# Nanobody variants against GTP cyclohydrolase 1 feedback regulatory protein

Target sequence: MPYIIISVQIRTEHGPTFCGDKDSDVNLMCYLDAVKFQDVGQNFIEYRSPHPPRIIMDKLETVGYKVVSCAGCGQTVIWTLHKD

Starting nanobody (residues numbered sequentially, not by an antibody scheme): EVQLVESGGGLVQPGGSLRLSCVGSGRGINRYTRGWYRQAPGQEPEFLARIYFDGDTAYADSVKGRFTISRDLAKSTVYLQMDYLKPEDTAVYYCNAISGRRYGIAWGQGTQVTVSS

Modelled complex:
């Protein structure tokens, strides 16, 4: 069953929201308005959406995802979502 | 600032094919996510296809299997090959370029595609 992780690095009222990972379904990422991003010196690819995390979670709920956990580390807030 | 120019639109019969081009210019244009959208009169813009900086592609379900996005990095040009065209494909076709860093979006001016007998 597919999981997706989303996170923000700052306040939750604003984007960007980091969605999924390099192996995420490209069509799902497009649905979230997320584009691939790799900064200078960064050794990984991530998807970034301009939407705040609430909007991302609303979009994910529409396609069957439910939030199953939320965690914080430093200034990062992380949600794990699952679709049956 | 990046700029985009579409070309290749025109009149085509149902079942026919057409190839659209989108020439991009500006610093870093090849690192942008490039895409195609269309808009028929009185309707909202519809996403069709996109190609990411690493070459991965995504398609709307409505055109999957009929439309193909591709690129020529040396020319900073993105293409949309449209096959088995139907009258409902009639629209103005736009390309865009999206910066992943700031999620800035540049749009072309559009090219008309008309599918009619």
């Amino acid at each position: 069953m597919p999981y997706i992780i989303i996170s923000v690095q700052i306040r939750t009222e604003h984007g960007p929201t980091f969605c999924g990972d390099k192996d995420s379904d490209v069509n799902l990422m497009c649905y979230l308005d997320a584009v691939k991003f790799q900064d200078v010196g960064q050794n990984f690819i991530e998807y970034r959406s301009p939407h705040p995390p609430r909007i991302i979670m609303d979009k994910l709920e529409t396609v069957g995802y439910k939030v199953v956990s939320c965690a914080g580390c430093g200034q990062t807030v992380i949600w794990t979502l699952h679709k049956d | 600032e990046v700029q985009l120019v579409e070309s290749g639109g025109g009149l085509v019969q149902p079942g026919g094919s057409l190839r659209l081009s989108c020439v991009g210019s500006g610093r870093g244009i090849n690192r942008y996510t490039r895409g195609w959208y269309r808009q028929a009169p009185g309707q909202e813009p519809e996403f069709l296809a996109r190609i990411y900086f690493d070459g991965d592609t995504a398609y709307a379900d409505s055109v999957k299997g009929r439309f193909t996005i591709s690129r020529d990095l040396a020319k900073s040009t993105v293409y949309l090959q449209m096959d088995y065209l139907k009258p409902e494909d009639t629209a103005v076709y736009y390309c865009n370029a999206i910066s992943g860093r700031r999620y800035g979006i540049a749009w072309g001016q559009g090219t008309q595609v008309t599918v009619s007998s």

All structures and binding effects described here are predicted by computer; none has been measured.

## 1. What does p.Arg102Ile do?

It ranks about level with the starting design, which is kept. Neither arginine nor isoleucine at this CDR3 position makes steady contact with the target, which probably explains why losing the charge matters so little here.

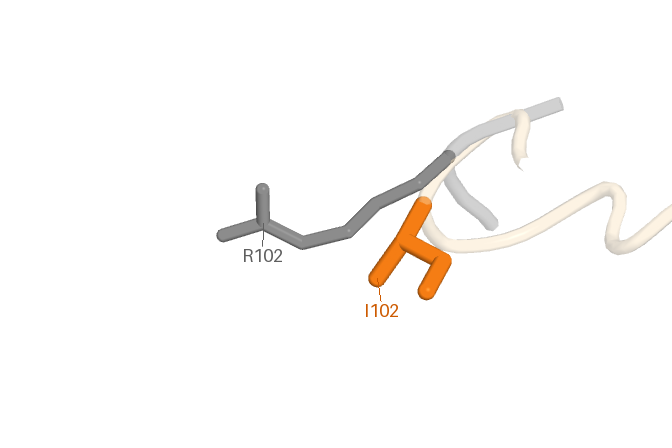
Close-up of p.Arg102Ile, with the old side chain gray and the new one orange; target residues, otherwise blue, are too distant to be drawn. These views use one predicted model apiece and draw its polar contacts as dashes; a bond that most other predictions lack is treated as absent in the text.

## 2. How does p.Asp54His/p.Asp56Glu/p.Tyr103Phe fare?

Computed binding goes down sharply, and the variant cannot be placed reliably on the target. Both CDR2 aspartates formed salt bridges with target Lys36, while Tyr103 in CDR3 hydrogen-bonded to the backbone of target Asp33. Histidine lacks the negative charge, glutamate moves it outward and phenylalanine has no hydroxyl, so any of them could contribute.

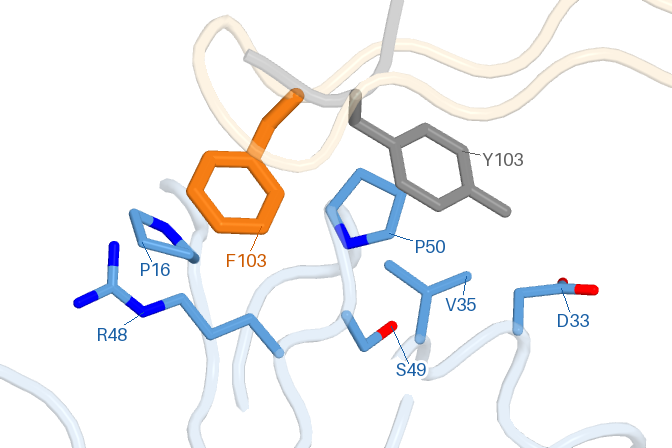
p.Tyr103Phe near target Asp33, Val35 and Pro50.

## 3. What happens with p.Tyr52Glu/p.Asp56Trp/p.Ala58Met?

This variant ranks higher and becomes the best design so far. In CDR2, Glu52 gives up tyrosine's broad packing but hydrogen-bonds to the backbone of target Lys36. Trp56 trades a salt bridge with that lysine for contact with target Val26. Met58 reaches beyond Val26 to Asn27 and Cys30 on the target's helix.

The nanobody also shifts: its Ile98 gains target Asp33 and Pro50, while its Tyr103 leaves Asp33 and Val35. Fuller coverage of the helix may help, but no single change can be credited.

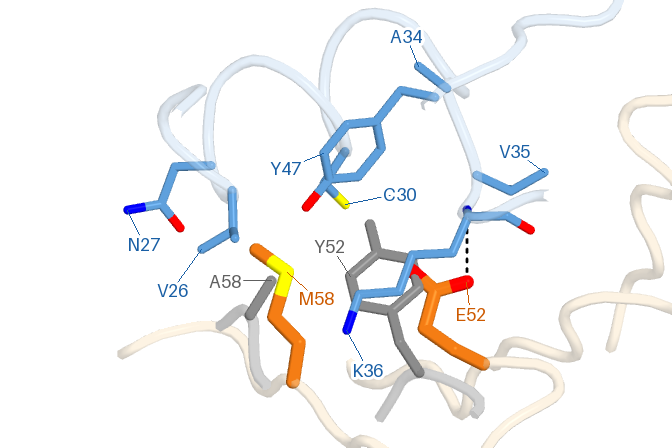
p.Tyr52Glu and p.Ala58Met beside target Val26, Asn27, Cys30 and Lys36.

## 4. Where does p.Tyr103Asn/p.Gly104His/p.Ile105Thr rank?

It ranks far lower, with no dependable model of the complex. In CDR3, Tyr103 lay against target His14, Gly104 grazed Pro50, and Ile105 rested on Asp33 and Pro50. Smaller polar side chains may weaken that packing, and replacing glycine may restrict the loop.

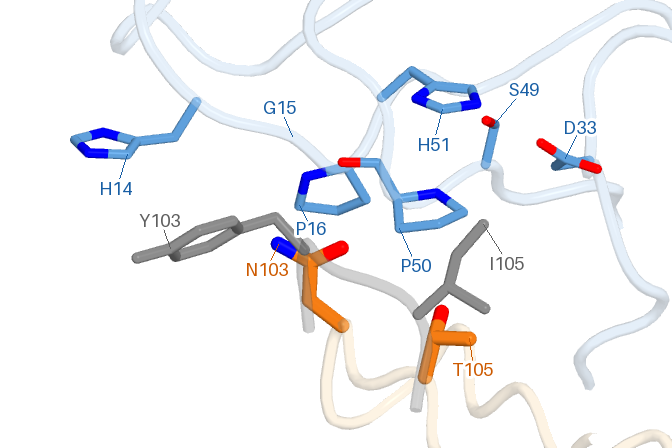
p.Tyr103Asn and p.Ile105Thr near target His14, Asp33 and Pro50.

## 5. What comes of p.Glu52Asp/p.Trp56Asp/p.Ser99Thr?

Computed binding goes up, and all three changes are carried forward. Asp52 replaces glutamate's backbone hydrogen bond with a salt bridge to target Lys36. Asp56 leaves target Val26 and pairs with the same lysine. Thr99 in CDR3, like serine, only brushes the target. Surrounding the positive lysine with short acidic side chains is the likeliest explanation, though the changes are not tested separately.

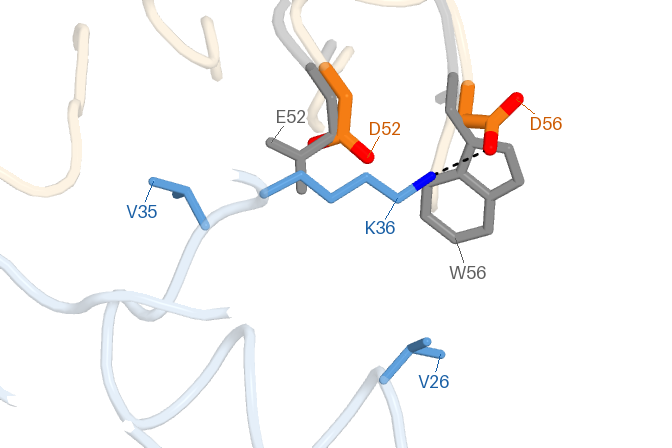
p.Glu52Asp and p.Trp56Asp with target Val26, Val35 and Lys36.

## 6. How does p.Arg50Gln/p.Arg101Lys/p.Tyr103Arg compare?

It falls far below the best design so far, and its position on the target is uncertain. Arg50 in CDR2 lay against target Cys30 and hydrogen-bonded to the Ala34 backbone. Arg101 in CDR3 rested on target Phe37 and formed a salt bridge with Asp39, whereas Tyr103 only skimmed Pro50. Glutamine is shorter than arginine, and lysine lacks its flat guanidinium group, so either may be a poor substitute.

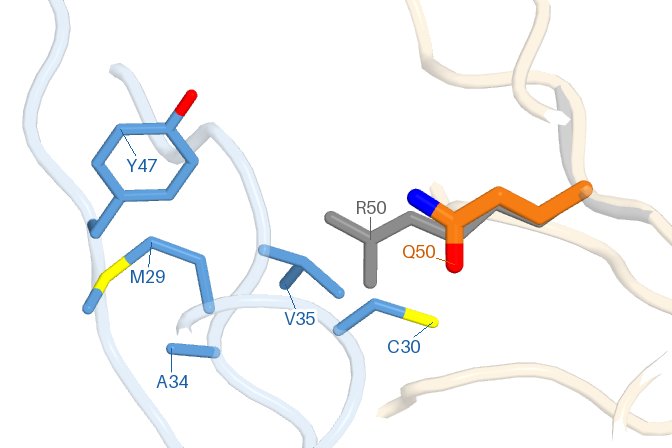
p.Arg50Gln, overlaid on the earlier design's pose, near target Cys30 and Ala34.

## 7. What is the effect of p.Asp52Tyr/p.Arg101Lys/p.Arg102Ser?

Computed binding drops steeply, and no convincing complex emerges. All three original residues made polar contacts with the target: Asp52 with Lys36, Arg101 with Asp39 and Arg102 with His14. Tyrosine cannot supply the salt bridge, lysine reshapes the charged tip, and serine is probably too short. The individual costs are unknown.

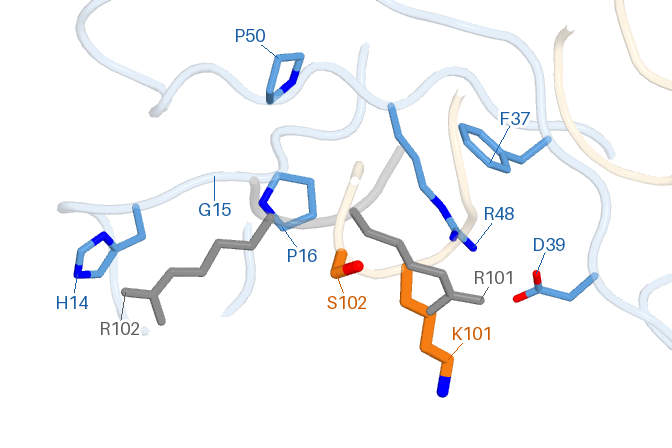
p.Arg101Lys and p.Arg102Ser near target His14, Phe37 and Asp39.

## 8. What does p.Arg102Ile do in the current design?

This time it ranks far lower. The nanobody's Arg102 now both touches and hydrogen-bonds to His14 in a target loop. Isoleucine keeps the touch, but its side chain cannot form the bond, which probably accounts for the loss. A position that was indifferent in the starting design can matter once it meets the target.

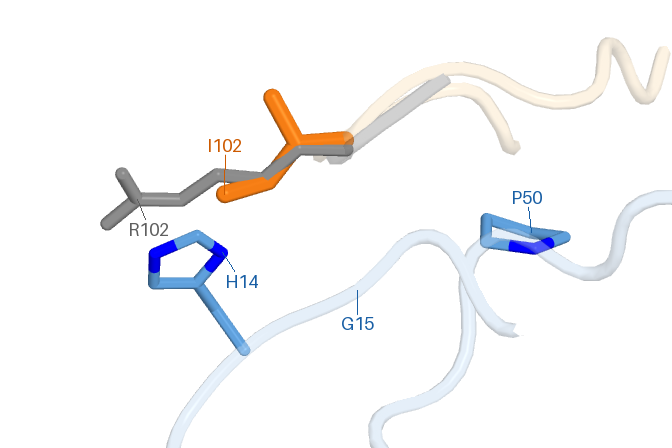
p.Arg102Ile beside target His14, Gly15 and Pro50.

## 9. How does p.Met58His/p.Ile98Thr/p.Gly100Ala turn out?

Computed binding goes down by a wide margin. His58 keeps target Val26 but loses Asn27 and Cys30, and Thr98 keeps target Val35 and Pro50 but loses Asp33. Ala100 presses on target Arg48, which glycine only grazed, while the nanobody's Arg101 comes off target Phe37. Thinner hydrophobic packing and a disturbed CDR3 are both plausible causes.

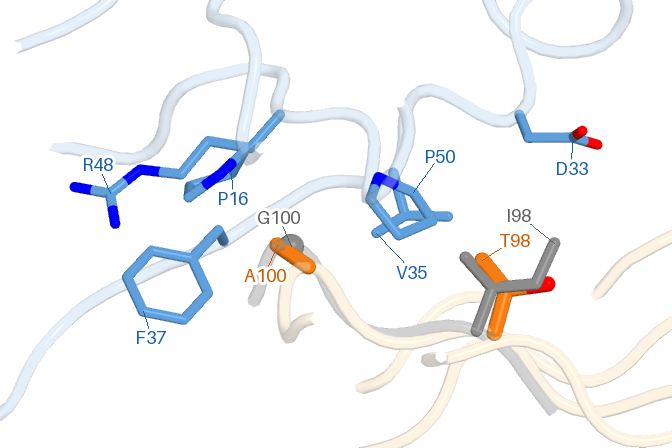
p.Ile98Thr and p.Gly100Ala among target Asp33, Val35, Phe37, Arg48 and Pro50.

## 10. What follows from p.Asp52Glu/p.Gly100Leu/p.Gly104Asp?

The variant ranks much lower and has no reliable placement. Glutamate lengthens a side chain that was already paired with target Lys36. Both CDR3 glycines lay lightly against the target, Gly100 by Phe37 and Arg48 and Gly104 by Pro50, so adding side chains may crowd the interface or strain the loop.

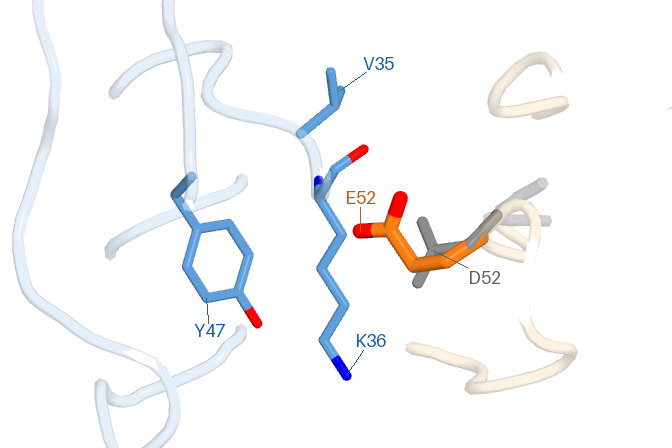
p.Asp52Glu near target Val35, Lys36 and Tyr47.

## 11. What about p.Thr33Phe?

Computed binding falls heavily, leaving the arrangement of the complex in doubt. Thr33 in CDR1 sat against Val35 on a target strand. The loss suggests that this spot fits a small side chain and has no room for an aromatic ring.

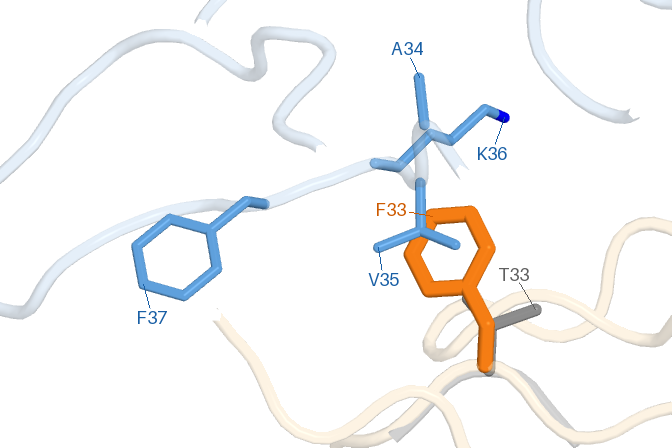
p.Thr33Phe, overlaid on the earlier design's pose, near target Ala34, Val35, Lys36 and Phe37.

## 12. How does p.Asp52Glu/p.Asp56Tyr/p.Gly100Ile perform?

It ranks well below the best design so far. Glu52 still lies against target Lys36 and Tyr56 just reaches it, but neither keeps the salt bridge. Ile100 settles on target Phe37 and Arg48, while the nanobody's Arg101 loses Phe37, as it did in the Ala100 variant. The new packing apparently cannot repay these losses.

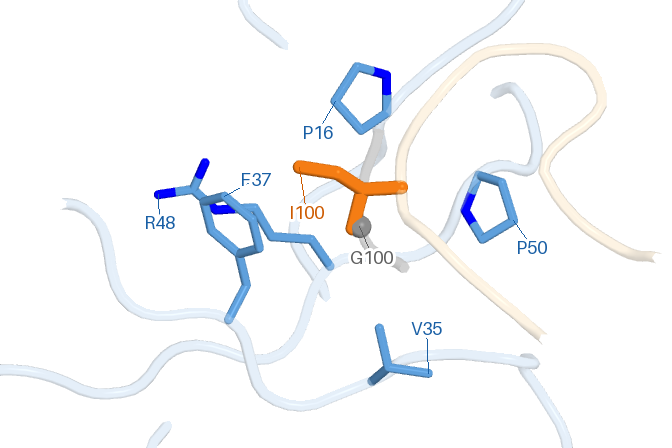
p.Gly100Ile near target Pro16, Phe37 and Arg48.

## 13. What results from p.Thr99Tyr?

Computed binding goes down markedly. Thr99 in CDR3 brushed target Val35, Phe37 and Pro50, but tyrosine finds no lasting contact. Elsewhere, the nanobody's Asp52 loses its salt bridge with target Lys36, and its Arg102 no longer rests on target His14. The bulky ring may therefore act indirectly, altering how the loops sit.

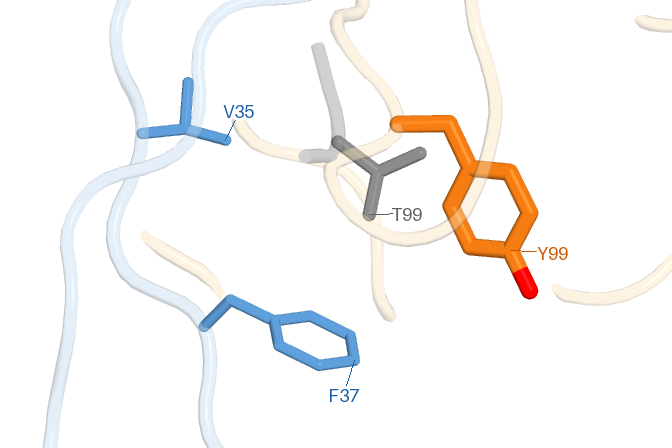
p.Thr99Tyr with target Val35 and Phe37.

## 14. Where does p.Asp56Asn/p.Arg101Val/p.Tyr103Ile land?

It ranks far lower, without a trustworthy binding position. Asn56 removes a charge that paired with target Lys36, and Val101 removes the one that paired with target Asp39. Tyr103 had only marginal contact with target Pro50, so the lost charges are the likelier cause.

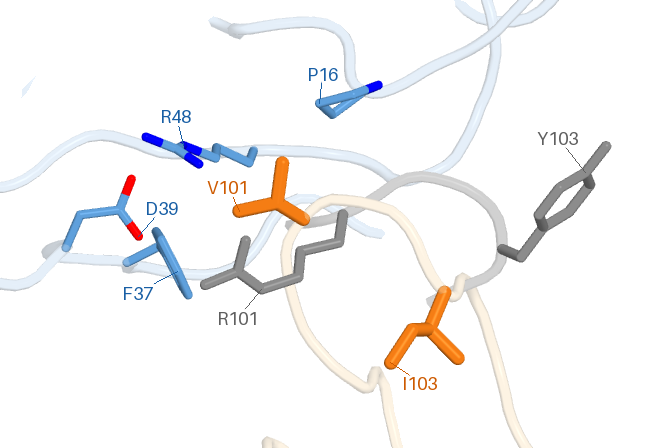
p.Arg101Val and p.Tyr103Ile near target Pro16, Phe37, Asp39 and Arg48.

## 15. What does p.Met58Leu do?

Computed binding goes up, making this the best design so far. Leu58 in CDR2 stays on target Val26 and Cys30 but gives up Asn27. The contacts alone do not explain the gain; the less flexible leucine may simply fit this hydrophobic patch more neatly.

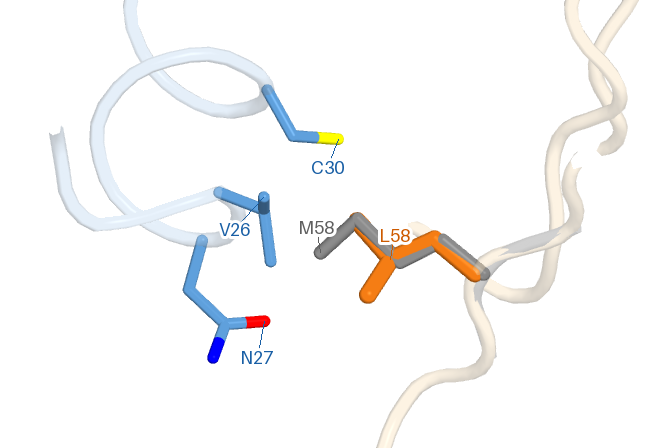
p.Met58Leu against target Val26, Asn27 and Cys30.

## 16. How does p.Leu58Tyr fare?

It ranks much lower, and the complex can no longer be modelled with confidence. Tyrosine brings a rigid ring and a hydroxyl to where leucine met target Val26 and Cys30. It is probably too large or the wrong shape for this face of the helix.

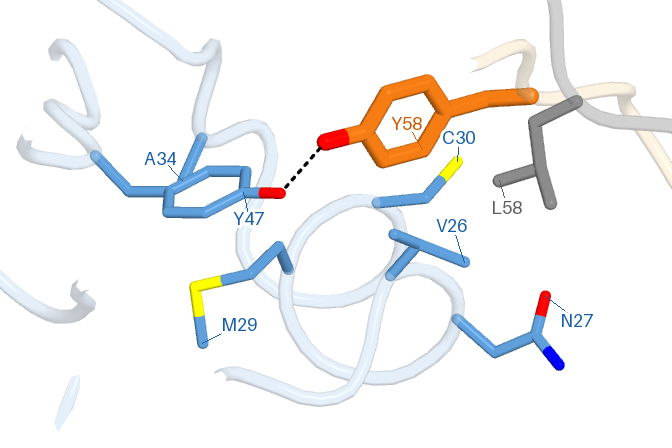
p.Leu58Tyr near target Val26, Met29, Cys30 and Tyr47.

## Which design ranks highest overall?

Variant 15 does, ranking far above the start with a confidently predicted interface. Its net changes are p.Tyr52Asp/p.Ala58Leu/p.Ser99Thr.

Final sequence: EVQLVESGGGLVQPGGSLRLSCVGSGRGINRYTRGWYRQAPGQEPEFLARIDFDGDTLYADSVKGRFTISRDLAKSTVYLQMDYLKPEDTAVYYCNAITGRRYGIAWGQGTQVTVSS

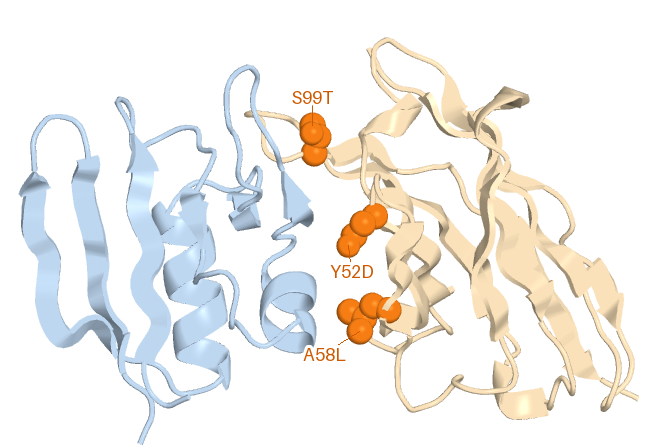
The final complex, with the target pale blue, the nanobody pale orange and side chains that differ from the start as orange spheres.

## What does this target want from a binder?

The predictions favor short acidic side chains around target Lys36, supplied by nanobody Asp52, Asp54 and Asp56, with Phe53 packing alongside. On the target's helix they favor an aliphatic residue, best seen with Leu58 against Val26 and Cys30. Framework Phe47 and CDR2 Arg50 also cover Cys30, and Arg50 bonds to the target's Ala34 backbone.

In CDR3, the favored design has Arg101 at target Phe37 and Asp39, a hydrogen-bonding Arg102 at target His14, and hydrophobic Ile98 and Ile105 at target Pro50. Small Thr33 in CDR1 joins Ile98 on target Val35.

Single changes argue against large aromatic rings at nanobody positions 33, 58 and 99, and against losing the hydrogen bond at 102. Combined changes suggest, less firmly, that one should also avoid neutralizing or lengthening the aspartates, replacing Arg50 or Arg101, or adding side chains at Gly100 and Gly104.